Nanobody mutations at the interface with the Thoeris protein ThsB

The starting design is a nanobody set against a Thoeris ThsB TIR-like domain-containing protein from Phocaeicola. Structures and outcomes here all come from computation, not experiment. Residues are numbered sequentially along each chain, without an antibody numbering scheme.

Target sequence: MAKKKVYVCFDYDRDKHYKYLMEAWNANPNFEFLFNDKSPREIQSYNISVIKSCLTKKIKEANYTVVLAGKDANKLHKDAEKIGYKNWQNFEVAQSVENGNKLIVVNLPDSTDAPDECYGHGAIWAGKYSQENIIKGLDEAAKK

Starting nanobody: EVQLVESGGGLVQAGGSLRLSCVASGIFSDTSVRAWYRQPPGNERDWVATIYGAMRLAADSVKGRFTVSRDNAKNTLYLQMNSLEPEDTATYYCWDNDHYIWGQGTLVTVSS

Co-folded model of the target and the binder:
């Protein structure tokens, strides 16, 4: 039985440990979480087009995107003009929407913000970051 | 209802060591997710370290210097802080991810 493939969108510099915790939570056997293997910085390229291509390729492997919404969700990246969005997380959400991925948004501790690109696309707002809320949000998204 | 009480903060010289404790009123288990965060003066609260089962994660800025640990029998989370730097000055908070609860915080001041 094939697992659902879920892209996990987070701010690598501030929030990567929440990704590691998700990996350790032994995610639901009906889901396969797809993480960026590297942050844009860790892709070992300063070429924005290469970074965009790498991220877009991984997003296209999934049908769902879980957005870990932290304090830097809309922090302006130094390369925002070249990225075409405020930051990489917003780019990833926009690409997820373009690919038709269903969005699930959870708020990280101390955060009530979310990437601007999450709004207006029928996202499931699953509440606070927890294993239970992420699983519930994915199950709800699957019913659509 | 779970409550978290931090202790062990204080004034310490750069290069020194300090151990923070966080006593929880609830039961600590291998499935409990607990963490330390810190809030430097005038800045936002940031993650420091997390413990879950055998997994222990630490922020890059404190890796190798800070160690998170626990004593389940005492319902206590620890943060061992070595080689302290003035940049480590902050209020340190214990976090219970299972119940979404913060402690009151304990102040650590590292003098140069």
């Amino acid at each position: 039985m094939a697992k659902k493939k879920v892209y996990v969108c987070f701010d690598y510099d501030r929030d990567k440990h929440y990704k590691y915790l998700m990996e350790a939570w032994n995610a639901n056997p009906n889901f396969e979480f797809l993480f960026n293997d590297k942050s844009p910085r860790e892709i070992q390229s300063y070429n924005i087009s290469v970074i965009k291509s790498c991220l877009t390729k991984k997003i296209k492997e999934a049908n769902y995107t879980v957005v870990l919404a932290g304090k830097d969700a809309n922090k302006l990246h130094k390369d925002a003009e070249k990225i075409g969005y405020k930051n990489w997380q917003n780019f990833e959400v926009a690409q997820s929407v373009e690919n038709g991925n269903k969005l699930i948004v959870v708020n990280l501790p101390d955060s009530t913000d979310a990437p601007d690109e999450c709004y207006g696309h029928g996202a499931i707002w699953a509440g606070k970051y927890s294993q239970e809320n992420i699983i519930k949000g994915l199950d709800e998204a699957a019913k659509k | 209802e779970v409550q978290l009480v931090e202790s062990g903060g204080g004034l310490v010289q750069a290069g020194g060591s300090l151990r923070l404790s966080c006593v929880a009123s609830g039961i600590f288990s291998d499935t409990s997710v607990r963490a330390w965060y810190r809030q430097p003066p005038g800045n936002e609260r940031d993650w420091v370290a997390t413990i879950y089962g055998a997994m222990r994660l630490a922020a890059d800025s404190v890796k190798g210097r800070f160690t998170v640990s626990r004593d389940n029998a005492k319902n206590t989370l620890y943060l061992q802080m070595n080689s302290l730097e003035p940049e480590d000055t902050a209020t340190y908070y214990c976090w219970d991810n299972d119940h979404y609860i913060w402690g009151q915080g304990t102040l650590v001041t590292v003098s140069s």

The binder's CDR2 residues Tyr52, Met55 and Leu57, with Val33 of CDR1, cover a helical patch comprising the target's His17, Tyr20, Leu21 and Ala24, plus the adjoining Trp25. In CDR3, Trp95 and Tyr100 meet the target's Pro109, and Tyr100 also reaches Asn107, Lys128 and Tyr129. Framework residues Arg45, Asp46 and Asp60 form salt bridges with the target's Asp110, Arg14 and Lys16, respectively.

1. In silico, Y52K with N97A should sharply lower affinity, so the starting design stays. The binder's Tyr52 lies against the target's Leu21, Ala24 and Trp25, while Asn97 only grazes the surface. The variant cannot be placed reliably, perhaps because a charged lysine is a poor substitute for a ring on this hydrophobic patch.

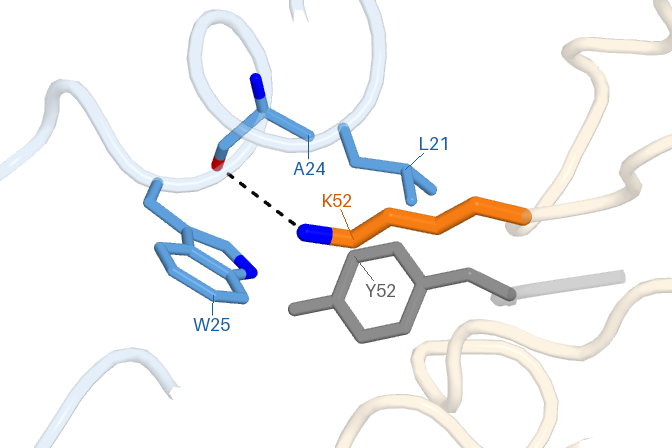
Y52K beside the target's Leu21, Ala24 and Trp25, with the old side chain gray, the new one orange and target residues blue. Here and below, any dashes link polar atoms that lie close in one sampled model; the text counts only contacts that most of the models share.

2. With V33E, Y52F, G53R and Y100W, predicted binding improves, and all four are carried forward. Glu33 and Phe52 keep their predecessors' contacts. Arg53 adds hydrogen bonds to the target's Ala24 backbone and Asn26, which glycine did not reach. Trp100 gives up tyrosine's backbone hydrogen bonds but spreads over the target's Asn107, Leu108, Pro109 and Lys128. Either of these last changes could contribute, but neither is isolated.

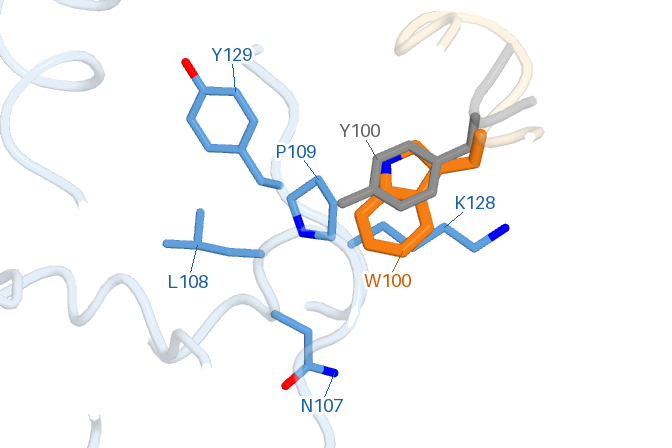
Y100W with the target's Asn107, Leu108, Pro109, Lys128 and Tyr129.

3. In the R53Y, W100H variant, the binder's modelled hold is much weaker, and both mutations are dropped. Tyr53 loses the hydrogen bonds to the target's Ala24 and Asn26. His100 retains only the target's Lys128, suggesting that its smaller, more polar ring cannot cover the loop as tryptophan does.

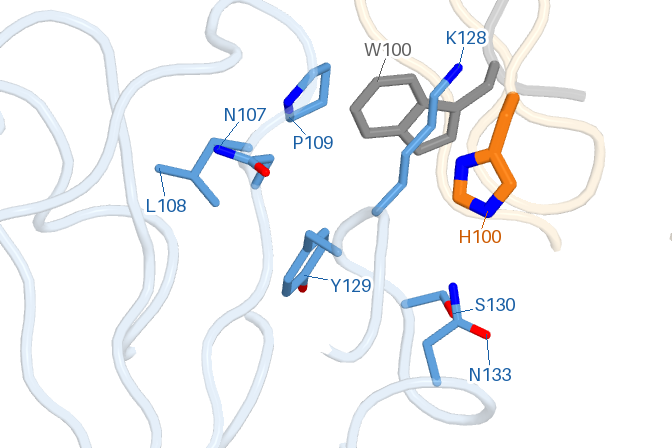
W100H with target residues including Asn107, Leu108, Pro109 and Lys128.

4. With D30G and M55L, the binder is predicted to bind more avidly, and this becomes the best design so far. Position 30 in CDR1 has no lasting contact either way. Leu55 keeps the target's Tyr20 and trades Ala24 for Leu21, plausibly a snugger hydrophobic fit. Elsewhere, the binder's Glu44 pairs with the target's Lys71 and Asn97 hydrogen-bonds to the target's Tyr129 backbone, while Trp100 leaves Asn107.

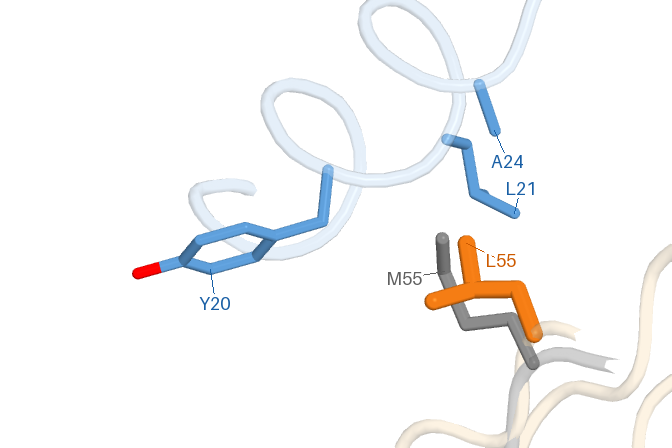
M55L with the target's Tyr20, Leu21 and Ala24.

5. Against the best design so far, E33D, F52W and W100P likely lose heavily on computed binding and are set aside. Trp52 meets the same target residues as phenylalanine, but the shorter Asp33 only brushes the target's Leu21. Pro100 keeps Lys128 while abandoning Leu108, Pro109 and Tyr129 on the target. The binder's Arg53 also loses its hydrogen bonds, so both sides of the interface thin out.

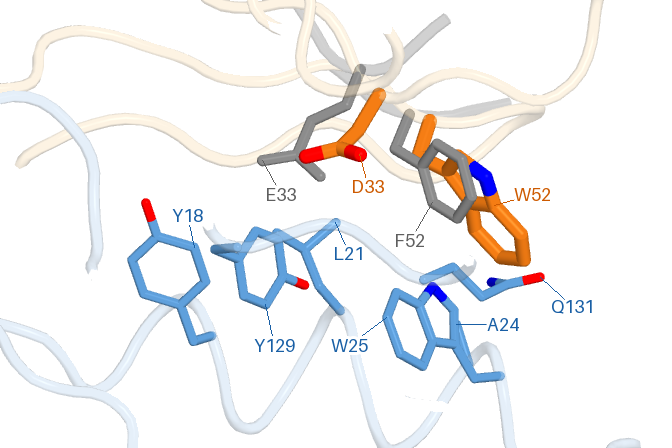
F52W and E33D with target residues including Leu21, Ala24, Trp25 and Tyr129.

6. E33D, R53Y and L57T should greatly reduce predicted affinity, and none is kept. Asp33 again scarcely reaches the target's Leu21, and Tyr53 again loses the bonds to Ala24 and Asn26. Leu57 rests on the target's Tyr20 and Leu21, whereas the smaller, polar threonine only skims the helix.

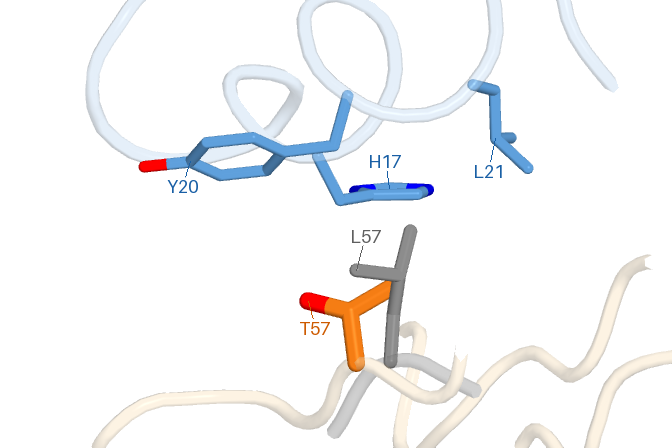
L57T with the target's His17, Tyr20 and Leu21.

7. With F28I, R53K and N97Q, computed binding improves, giving a new best design so far. Position 28 in CDR1 stays off the target. Lys53 preserves the hydrogen bonds to the target's Ala24 backbone and Asn26, and Gln97 preserves the backbone bond and side-chain contact with the target's Tyr129. The binder's Glu44 loses its salt bridge to Lys71. These contacts do not explain the gain.

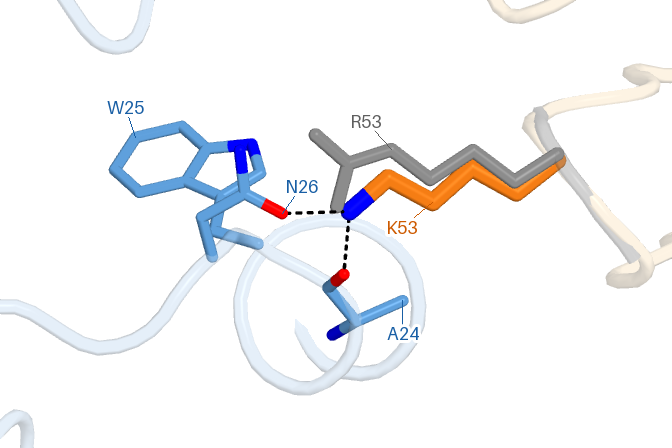
R53K with the target's Ala24, Trp25 and Asn26.

8. In the S29L, R34N, K53R, Q97G variant, the predicted hold is far weaker, so the round 7 design stands. Positions 29 and 34 remain out of contact. Arg53 bonds to the target's Ala24 but misses Asn26. Gly97 lets go of the target's Tyr129, although the binder's Glu33 picks it up. The binder's Arg45 and Trp102 both lose the target's Asp110, which may add to the cost.

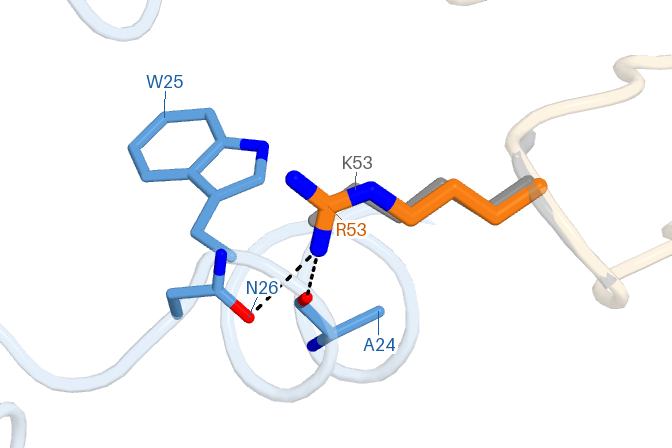
K53R with the target's Ala24, Trp25 and Asn26.

9. With L55I, Q97K and W100V, the binder is expected to bind much less avidly, and the mutations are discarded. Ile55 makes only glancing contact with the target helix, where leucine sits against Tyr20 and Leu21. Lys97 touches the target's Tyr129 and Ser130 without glutamine's backbone hydrogen bond. Val100 reaches only the target's Lys128, and the framework contacts with Asp110 again disappear.

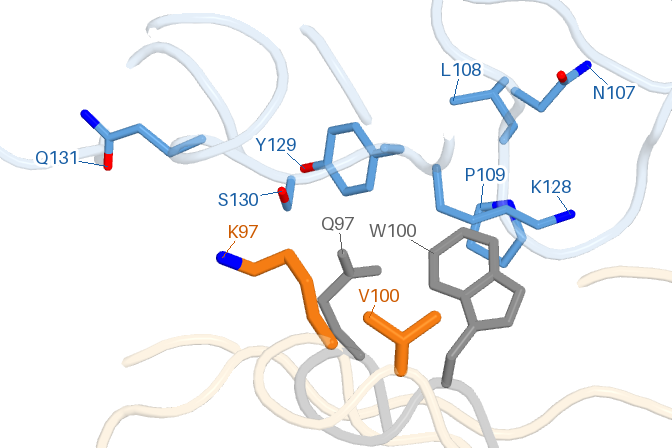
W100V and Q97K with target residues including Leu108, Pro109, Lys128, Tyr129 and Ser130.

10. E33M, T50G, F52V and L57V likely lose by a wide margin on modelled binding and are not adopted. Met33 adds the target's Tyr18 and Tyr129, and Val57 keeps leucine's partners. However, Gly50 nearly loses threonine's contact with the target's Leu21, Val52 no longer reaches Trp25, and the binder's Lys53 loses Asn26. Shrinking several CDR2 side chains probably leaves the helix poorly covered.

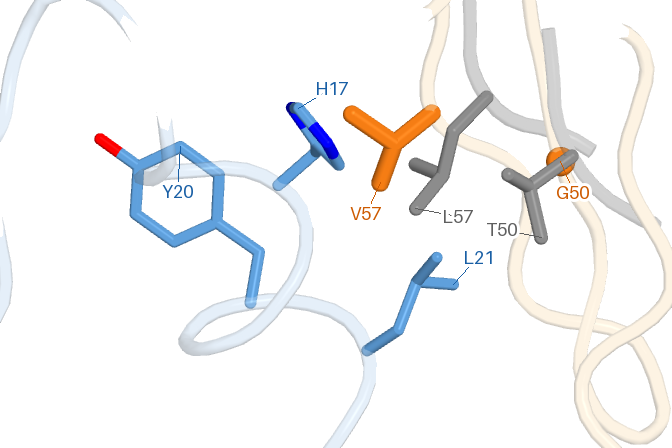
L57V and T50G with the target's His17, Tyr20 and Leu21.

11. In silico, F52I, L55M and Q97N should lower affinity steeply, leaving the best design so far unchanged. Met55 and Asn97 retain their predecessors' contacts, and both appear in earlier best designs. Suspicion therefore falls on Ile52, which only grazes the target's Leu21, Ala24 and Trp25 where phenylalanine lies against them. The binder's Glu33 also slips off Leu21.

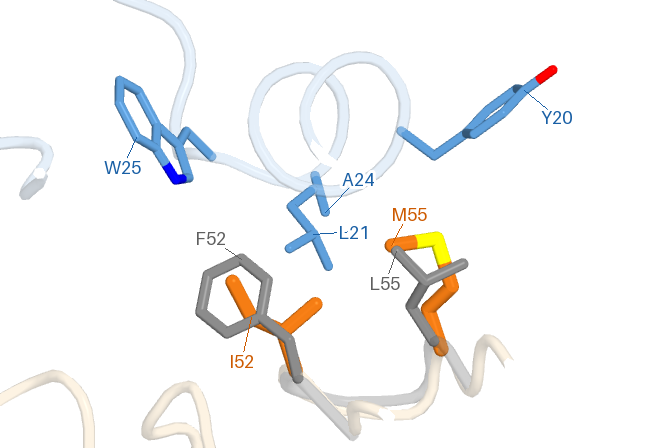
L55M and F52I with the target's Tyr20, Leu21, Ala24 and Trp25.

12. With T50E, F52Y, K53R and L57K, predicted binding deteriorates badly, and the set is rejected. No dependable complex emerges, so the new contacts are unknown. The binder's Thr50 and Leu57 both border the target's Leu21, and putting charges there may be costly. Tyr52 and Arg53 are less suspect, having each featured in an earlier best design.

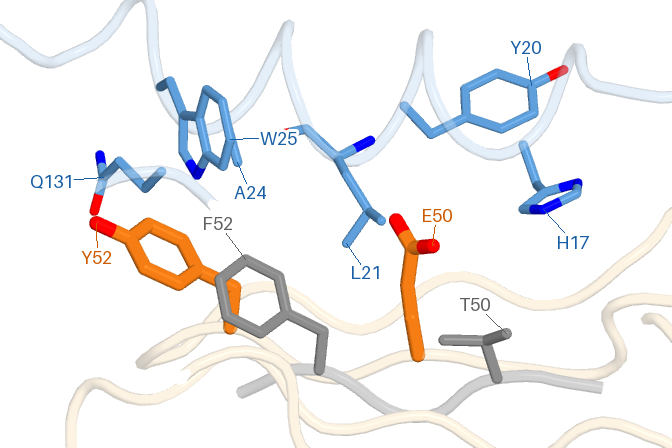
F52Y and T50E with target residues including Tyr20, Leu21, Ala24 and Trp25.

13. In the E33K, K53F, L55Y, W100Q variant, the computed hold is far weaker, and nothing carries forward. Its placement is too uncertain to read contacts from. The mutations reverse a charge beside the target's Leu21, remove the side-chain donor to Ala24 and Asn26, add bulk by Tyr20 and take the large ring off Pro109. Any of these could matter.

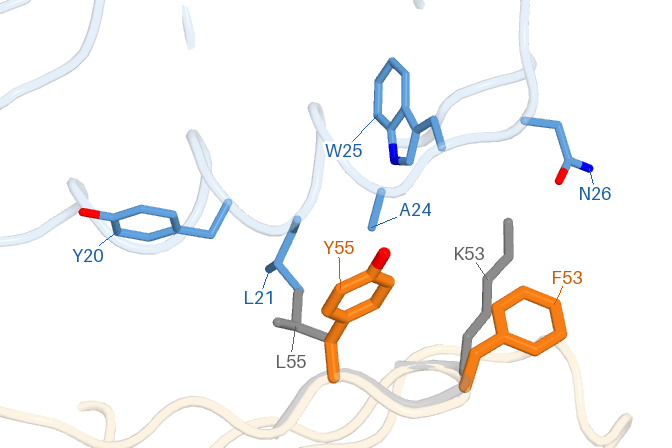
L55Y and K53F, laid onto the earlier design's pose, with the target's Tyr20, Leu21, Ala24, Trp25 and Asn26.

14. With F52Y, K53R and A58Y, the binder is predicted to bind less avidly, so these too are left behind. Tyr52 keeps the target's Leu21, Ala24 and Trp25, and position 58 makes no lasting contact. Arg53 loses the hydrogen bonds to the target, a plausible cause. Arginine makes them in round 2, so its fit seems to depend on its surroundings.

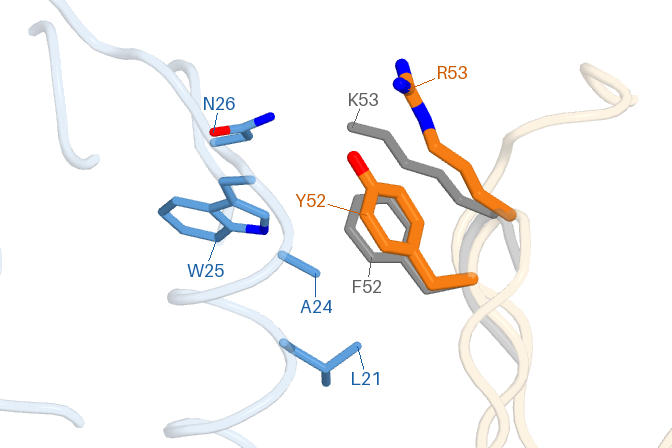
F52Y and K53R with the target's Leu21, Ala24, Trp25 and Asn26.

15. Against the best design so far, E33H with F52I likely loses heavily on predicted binding and is dropped. The binder's Glu33 and Phe52 both contact the target's Leu21, and replacing them leaves no trustworthy pose. This agrees with round 11 on isoleucine at 52, though histidine may share the responsibility.

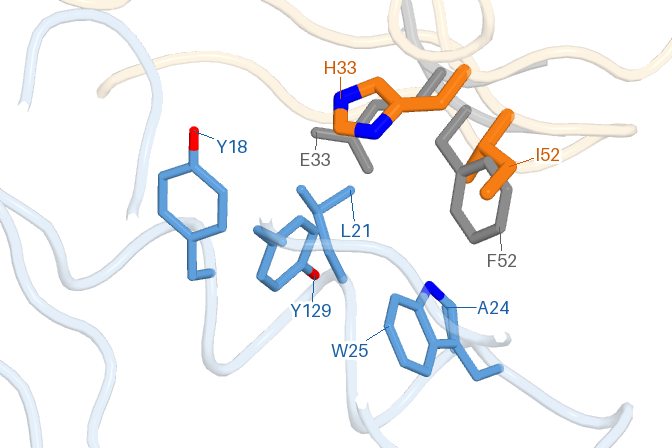
F52I and E33H with target residues including Leu21, Ala24 and Trp25.

16. K53T, W95F and W100V should cut modelled affinity sharply and are not retained. Phe95 still meets the target's Pro109. Thr53, apparently too short, loses the bonds to the target's Ala24 and Asn26. Val100 again holds only Lys128, leaving the target's Leu108, Pro109 and Tyr129 without the tryptophan ring.

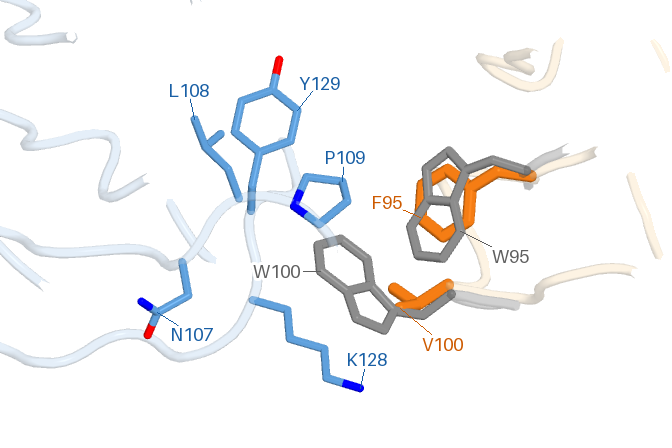
W100V and W95F with the target's Asn107, Leu108, Pro109, Lys128 and Tyr129.

17. With E33D, F52H, L55F and L57F, computed binding deteriorates severely, and the best design so far stands. All four original residues touch the target's Leu21, and the variant finds no reliable placement. A more polar ring at 52 or crowding by the new phenylalanines could be responsible, but no contacts are available to tell.

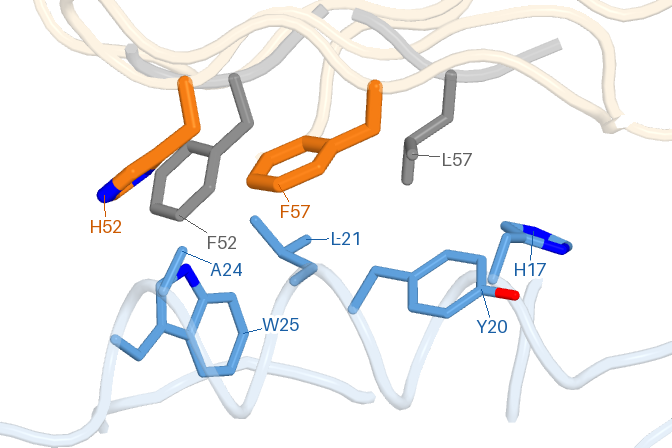
F52H and L57F with the target's His17, Tyr20, Leu21, Ala24 and Trp25.

18. In the E33D, F52L, L57V variant, the predicted hold is much weaker, and it is not kept. Asp33 leaves the target's Leu21, while Leu52 and Val57 only skim the patch their predecessors cover. The binder's Lys53 loses the target's Ala24 backbone and Leu55 loses Tyr20, suggesting that CDR2 loosens as a whole.

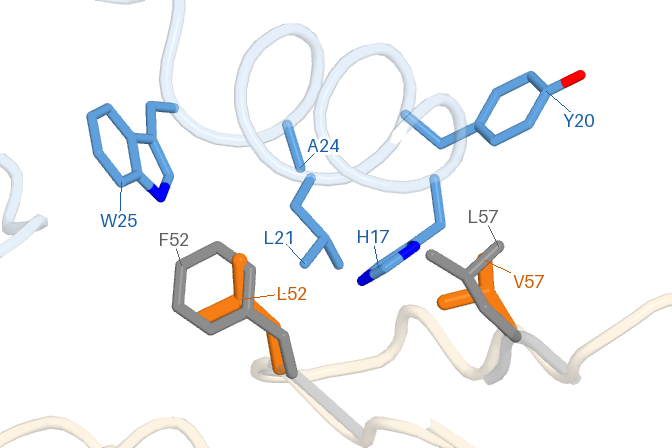
F52L and L57V with the target's His17, Tyr20, Leu21, Ala24 and Trp25.

The best design overall comes from round 7 and carries F28I, D30G, V33E, Y52F, G53K, M55L, N97Q and Y100W. It is predicted to bind far better than the start, with a confidently modelled interface.

Final nanobody: EVQLVESGGGLVQAGGSLRLSCVASGIISGTSERAWYRQPPGNERDWVATIFKALRLAADSVKGRFTVSRDNAKNTLYLQMNSLEPEDTATYYCWDQDHWIWGQGTLVTVSS

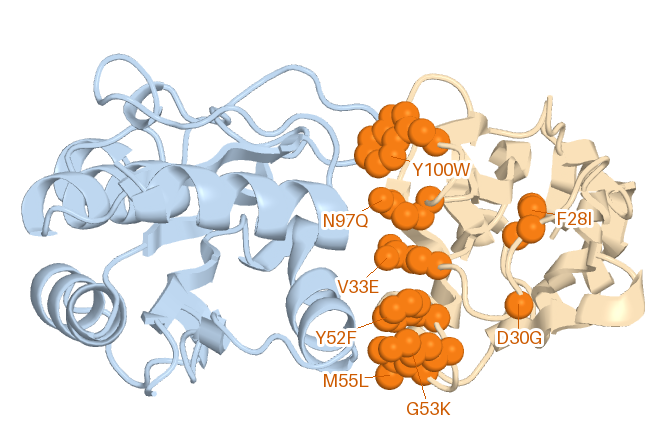
The whole final complex, with the target pale blue, the binder pale orange and side chains that differ from the start as orange spheres.

The predictions favor close, largely hydrophobic coverage of the target's helix around Leu21: phenylalanine at binder position 52, leucines at 55 and 57, and support from Thr50 and Glu33. At the edge, they favor a long hydrogen-bond donor at 53, with lysine reaching the target's Ala24 backbone and Asn26. In CDR3, they favor tryptophan at 100 across the target's Leu108, Pro109, Lys128 and Tyr129, alongside Trp95 and an amide at 97 for the Tyr129 backbone. The framework completes the interface, with Trp47 on the target's His17, Trp102 on Pro109 and Asp110, and salt bridges to Arg14, Lys16 and Asp110.

The predictions disfavor variants with non-aromatic residues at 52, smaller residues at 100, short or aromatic residues at 53, aspartate at 33, or new charges at 50 and 57. Because mutations always arrive in combination, each preference is an inference rather than an isolated effect.